Researcher: The target is an Activator of Hsp90 ATPase 1 family protein from Bacteroidota, and the binder is a nanobody.

Target sequence: MEKKTGLTKNEGWQFGIRKTVPVKADIVWDFLFSEEGTALWLKDADREFSTFSTSSHIRTKWKLKKWTNEATLQMRIISNIGKSTIAFHIDQLLNEDQRAETQQYWSEILNEIIMNLNKI

Starting nanobody: EVQLVESGGGVVQPGGSLRLSCAASGFTFSDYDMSWVRQAPGKGPEWVSSIEADDGTELYADSVKGRFTISRDNSKNTLYLQMNSLRPEDTALYYCARDRVEGWYYYYDYSSQGTLVTVSS

Folding the sequences together gives this model.
């Protein structure tokens, strides 16, 4: 049986995006949870996190306004010596169209996060 | 056809150990980053660990650091997860996954099966 890119067995469609930056995890976290940062990446997310681990990981619900369903958003900061990987992973997307919208949305957000971190 | 077949799951008491294996076929195993992802009953998938193809860099979720060790044997097309000091919270269906990386984007190619790990007294 042929698998489609981004289709999971039990959780619908998925999308992930990540980038490694030469910034320590706690500095990345401080930006992401600043007023400017939260306005950027949490604007369509539920602020009642089901997982909240400082400088490391959050899990919450996320959806675009036109969607009738909620997806699951995970943000991780994976620390390495002198560097961090910022990863956004989204699950429970209904179809290929939602995955494509998710890709465009989070590509713009992560790119903007990177630009802000480069100013530091 | 890409195939990933997990094995090594079972029932174990807290503090115990298990070693999971994932036999890979249908692609050049040594070219791909590989991951373990788990799904507990009633929850969404949770990334556990990854190992990079190029330099063997190992990455771990904070919840498993110090307890789990990922490894690979490219000559056998096999991915491993050594799980020590197991806790009831580690109870889940464990999947190995091939990381599909396209620039900044990544996706997991899961097997359809997984291997069940149950940690209970």
């Amino acid at each position: 049986m042929e698998k489609k890119t981004g289709l999971t067995k039990n959780e619908g469609w998925q999308f992930g995006i990540r980038k490694t930056v030469p910034v320590k995890a706690d500095i990345v976290w401080d930006f992401l949870f600043s007023e400017e940062g939260t306005a950027l990446w949490l604007k369509d997310a539920d602020r009642e996190f089901s997982t909240f681990s400082t400088s490391s990981h959050i899990r919450t619900k996320w959806k675009l306004k036109k969607w009738t369903n909620e997806a699951t958003l995970q943000m991780r900061i994976i620390s390495n010596i002198g560097k961090s990987t910022i990863a956004f992973h989204i699950d429970q997307l209904l179809n290929e169209d939602q995955r494509a919208e998710t890709q465009q949305y989070w590509s713009e957000i992560l790119n903007e996060i990177i630009m802000n971190l480069n100013k530091i | 056809e890409v195939q990933l077949v997990e094995s090594g799951g079972g029932v174990v008491q807290p503090g115990g150990s298990l070693r999971l294996s994932c036999a890979a076929s249908g692609f050049t195993f040594s070219d791909y980053d590989m991951s373990w992802v788990r799904q507990a009953p009633g929850k969404g998938p949770e990334w556990v660990s990854s190992i990079e193809a190029d330099d063997g860099t190992e990455l771990y979720a904070d919840s498993v650091k110090g307890r789990f060790t990922i490894s690979r044997d490219n000559s056998k097309n096999t991915l491993y997860l050594q799980m020590n000091s197991l806790r009831p919270e580690d109870t889940a269906l464990y999947y190995c996954a091939r990381d599909r990386v396209e620039g900044w984007y990544y996706y997991y190619d899961y097997s359809s099966q997984g291997t069940l790990v149950t940690v209970s007294s």

Where is the site?

Modeller: It spans a face of beta strands, with neighbouring loops and a helix. Every structure and binding effect discussed here is computed rather than measured. Numbering is sequential along each chain, with no antibody scheme.

Researcher: What happens with Y to L at position 106 of the binder and Y to R at position 108?

Modeller: The modelled interface is essentially unchanged, so the start remains the current lead. Neither design has a reliable placement on the target, leaving no contacts to compare.

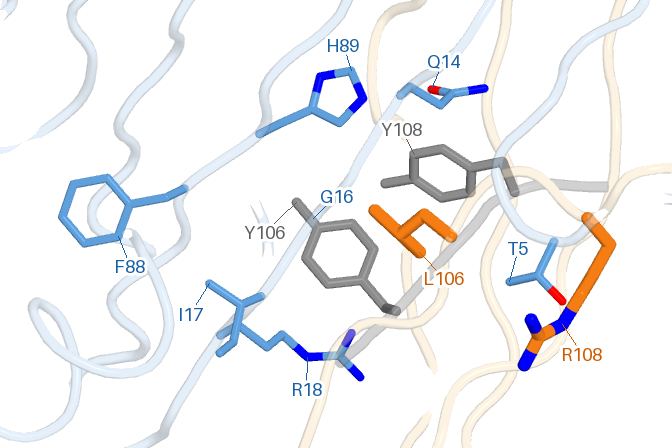
Y to L at position 106 and Y to R at position 108, with old side chains gray, new ones orange, and target residues including Q14, R18 and H89 blue. Here and below, any dashes link polar atoms that lie close in one sampled model; some don't hold up in repeat predictions, and the text doesn't count them.

Researcher: And Y to S at position 107 with Y to N at position 110?

Modeller: The modelled interface improves, and this mutant becomes the current lead. A credible pose appears, with binder S107 hydrogen bonding to target R99 and binder N110 grazing target L7, T8 and K9. This comparison cannot say which mutation matters.

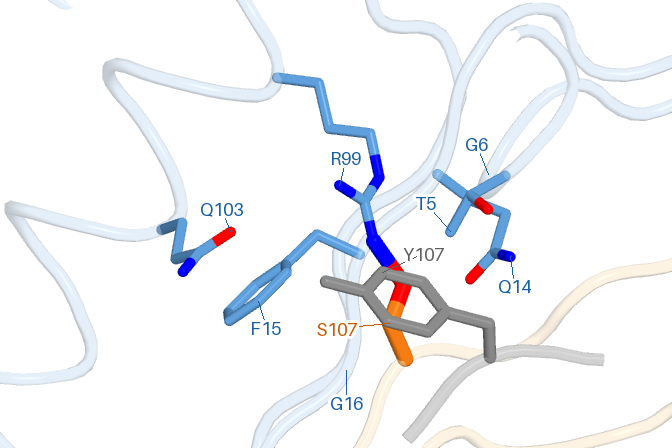
Y to S at position 107, near target Q14, R99 and Q103.

Researcher: What about S to M at position 50?

Modeller: The modelled interface holds level, and the mutation is not kept. Methionine packs against target R18, which serine only brushes. Elsewhere, a hydrogen bond forms to target R59 and another to target E11 disappears, perhaps cancelling out.

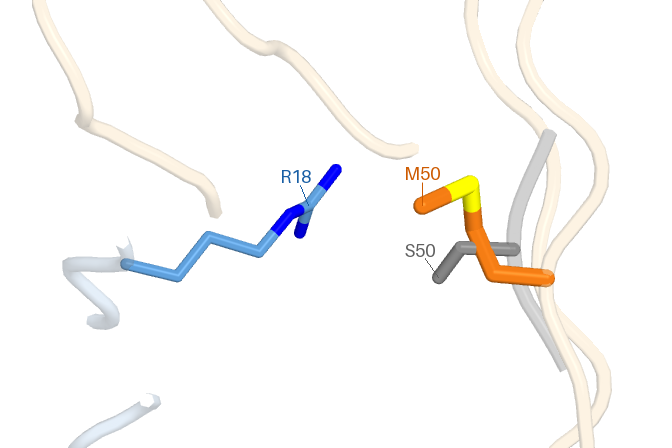
S to M at position 50, beside target R18.

Researcher: How about W to R at position 104 with Y to D at position 105?

Modeller: The modelled interface deteriorates. In the current lead, W104 packs against target I17, K19, L110 and N111, while binder Y105 lies against target F15 and I17 and hydrogen bonds to target Q103. The mutant has no dependable pose, possibly because both rings leave this partly nonpolar patch.

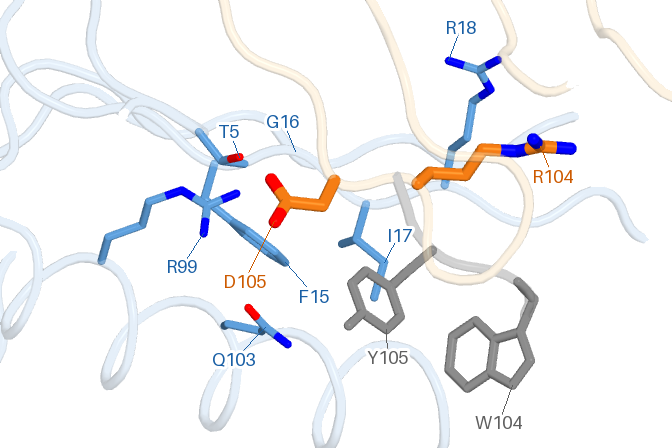
W to R at position 104 and Y to D at position 105, overlaid on the earlier pose near target F15, I17 and Q103.

Researcher: And L to N at position 59 with S to G at position 107?

Modeller: Here the modelled interface deteriorates sharply, and no clear pose remains. Asparagine may suit target I78 and R18 less than the leucine that packs there, and glycine lacks a hydroxyl to bond with target R99. Either could be responsible.

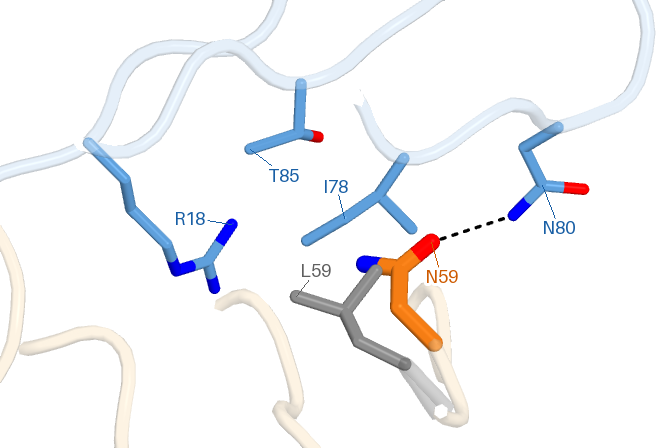
L to N at position 59, near target R18 and I78.

Researcher: What does W to L at position 104 do alongside Y to N at position 105?

Modeller: The modelled interface deteriorates, and the placement becomes uncertain. Leucine stays hydrophobic, but this smaller pair probably cannot reproduce the aromatic packing around target I17.

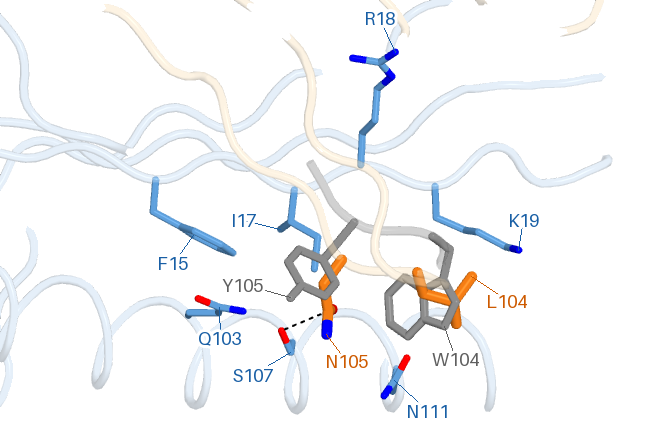
W to L at position 104 and Y to N at position 105, near target F15, I17 and K19.

Researcher: Take D to S at position 33, Y to F at position 106 and N to Y at position 110.

Modeller: The modelled interface is about as good as before, so the current lead stays. Binder D33's salt bridge to target R18 goes, but binder E52 forms one, perhaps compensating. Where binder Y106 packs only against target R18, phenylalanine also reaches target G16, I17 and H89, with a backbone hydrogen bond to G16. Binder Y110 adds a backbone hydrogen bond to target K3. These additions bring no net gain.

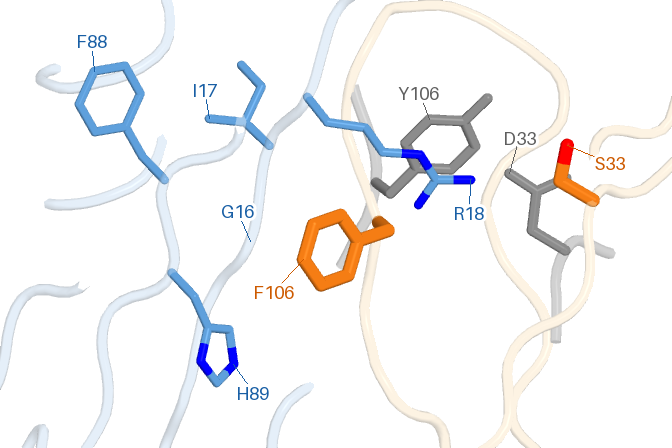
Y to F at position 106 and D to S at position 33, near target G16, R18 and H89.

Researcher: What of D to E at position 33, W to S at position 104 and Y to T at position 105?

Modeller: The modelled interface deteriorates, with no trustworthy pose. Glutamate keeps the charge that pairs with target R18, so replacing both rings with small polar groups is the likelier cause, though it is not isolated.

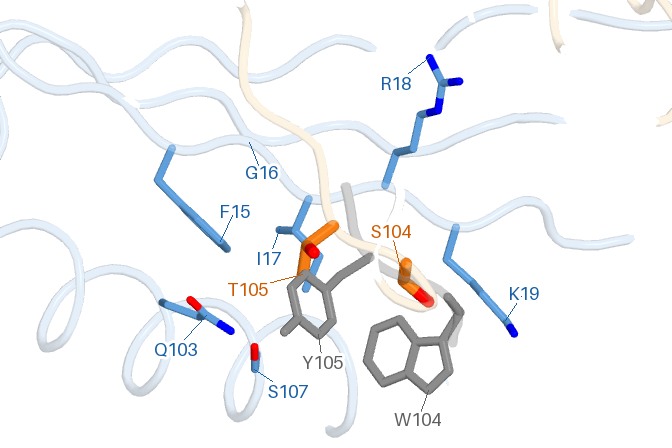
W to S at position 104 and Y to T at position 105, near target I17, K19 and Q103.

Researcher: And Y to V at position 32, R to G at position 98 and S to R at position 107?

Modeller: The modelled interface deteriorates badly, and the pose is unresolved. Binder Y32 and R98 have no consistent target contact in the current lead, but may support its loops. Arginine at 107 could also repel target R99, the serine's partner.

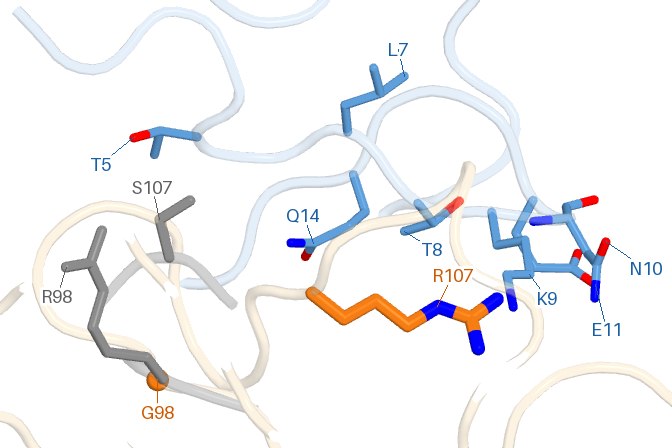
S to R at position 107 and R to G at position 98, overlaid on the earlier pose near target T5, E11 and Q14.

Researcher: What about D to Y at position 33 alone?

Modeller: The modelled interface deteriorates. A bulky neutral ring cannot keep the salt bridge to target R18, and the pose becomes unreliable. Since serine is tolerated here alongside other mutations, size may matter as well as charge.

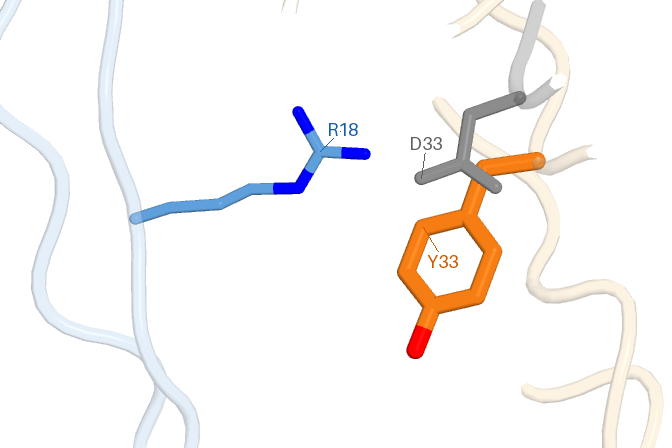
D to Y at position 33, beside target R18.

Researcher: Consider S to D at position 50, R to Q at position 100 and D to N at position 109.

Modeller: The modelled interface deteriorates greatly, leaving no convincing placement. The original residues only skim target R18, T5 and G6, so their contacts do not explain a loss this large.

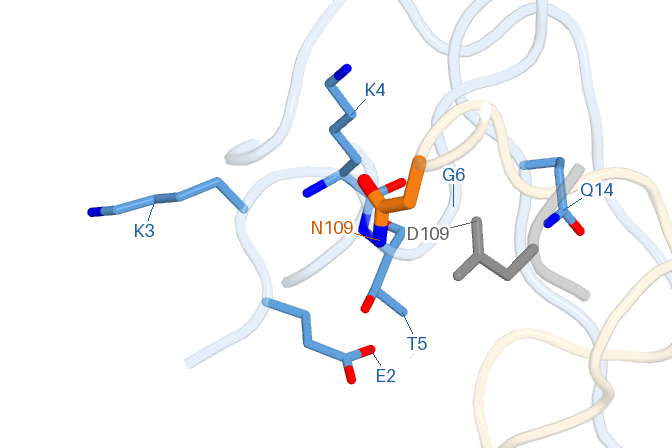
D to N at position 109, overlaid on the earlier pose near target K3, T5 and G6.

Researcher: And S to Y at position 107?

Modeller: The modelled interface improves, making this the current lead. The restored tyrosine trades the hydrogen bond to target R99 for packing against target T5, G6 and Q14, which may seat the loop better. The pose shifts and binder D33 loses its salt bridge, while binder P45, Y105 and Y106 gain hydrogen bonds to target R59, S107 and G16, respectively.

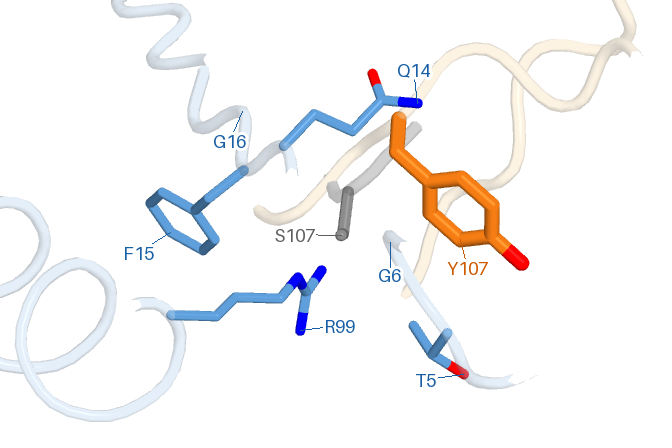
S to Y at position 107, near target T5, G6, Q14 and R99.

Researcher: How does L to I at position 59 fare with Y to Q at position 106?

Modeller: The modelled interface deteriorates steeply, with no settled pose. Binder L59 now only brushes target I78 and N80, whereas binder Y106 covers target G16, I17, R18 and H89. Losing that ring is therefore the more plausible cause.

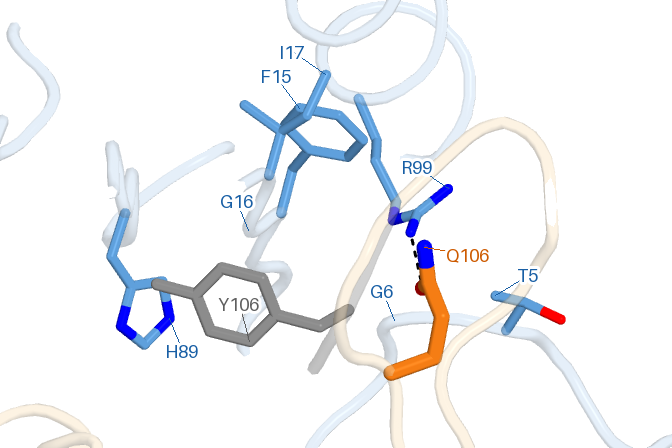
Y to Q at position 106, near target G16, I17 and H89.

Researcher: What about Y to F at position 106 by itself?

Modeller: The modelled interface deteriorates. Only a hydroxyl is removed, yet packing narrows to target R18 and H89, and the backbone bond to target G16 goes. Binder D33 regains its salt bridge, but polar links to target K3, R59 and S107 are lost.

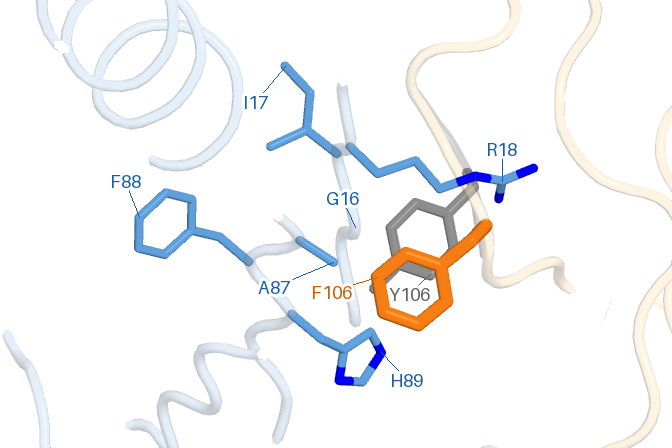
Y to F at position 106, near target G16, R18 and H89.

Researcher: And W to D at position 104?

Modeller: With this mutant the modelled interface deteriorates. Aspartate keeps the backbone bond to target R18 and forms a salt bridge with target K19, but gives up tryptophan's packing against target I17 and L110. The pose shifts, costing binder P45 and Y107 contacts too, which apparently outweighs the charge pair.

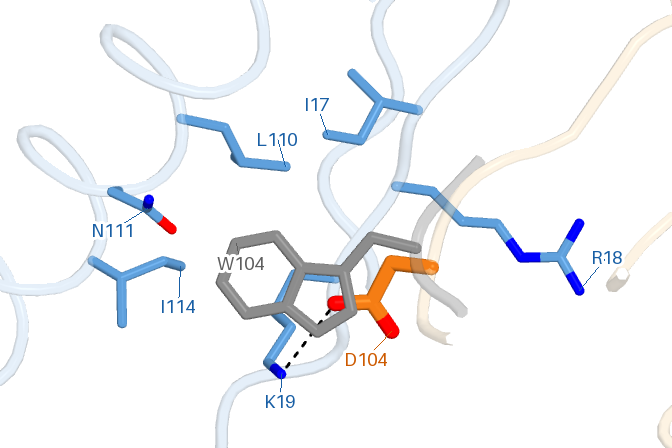
W to D at position 104, near target I17, K19 and L110.

Researcher: What about W to D at position 104, Y to F at position 106 and N to Y at position 110 together?

Modeller: The modelled interface improves, and all three pass into the current lead. Binder D104 again pairs with target K19. Binder F106 now retains tyrosine's backbone bond and packing, and extends to target A87 and F88. Binder Y110 rests against target K3, which asparagine only grazes. Elsewhere, contacts with target I78 and S107 are lost, and the backbone bond to target R59 moves from binder P45 to G44. Two of these mutations hurt singly, so the gain seems to depend on context, and Y110 is not isolated here.

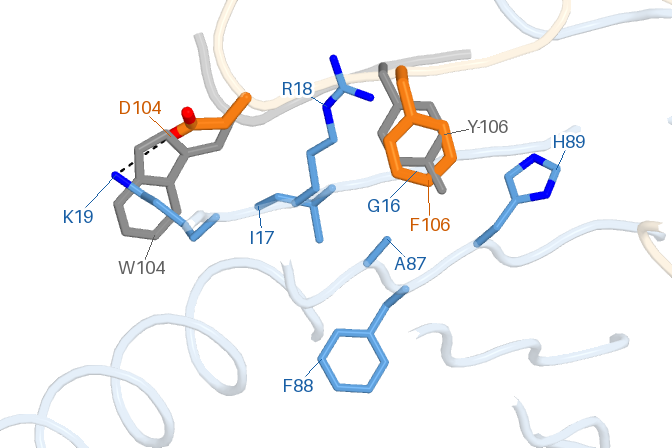
W to D at position 104 and Y to F at position 106, near target G16, K19, F88 and H89.

Researcher: Which design is best overall?

Modeller: That mutant, with this sequence: EVQLVESGGGVVQPGGSLRLSCAASGFTFSDYDMSWVRQAPGKGPEWVSSIEADDGTELYADSVKGRFTISRDNSKNTLYLQMNSLRPEDTALYYCARDRVEGDYFYYDYSSQGTLVTVSS

It differs from the start only by W to D at position 104 and Y to F at position 106. Its modelled interface is far better, although predicted with only moderate confidence.

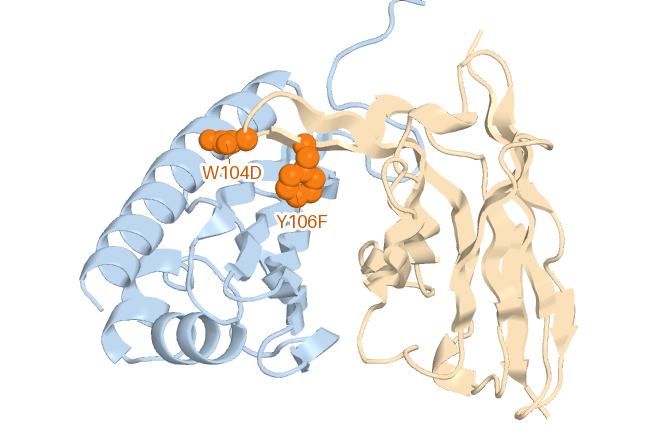
The final complex, with the target pale blue, the binder pale orange and side chains that differ from the start as orange spheres.

Researcher: So what does this target want from a binder?

Modeller: The predictions favor a loop at binder positions 104 to 108 that makes backbone hydrogen bonds along the target strand from Q14 to R18. They favor aromatic side chains on it: Y105 against target F15, I17 and Q103, a ring at 106 against target R18 and H89, and Y107 against target T5 and Q14. Binder Y108 packs against target E11, Q14 and H89, while binder residues 44 to 47 form a second patch around target R59 and Q74.

Aspartate at 104, facing target K19, and phenylalanine at 106 are favored together with Y110. With the original W104 and Y106, asparagine does better at 110. The predictions discourage a bulky ring at 33, removing both rings at 104 and 105, and the combinations that replace L59, put glutamine at 106, or change the charged R98, R100 and D109.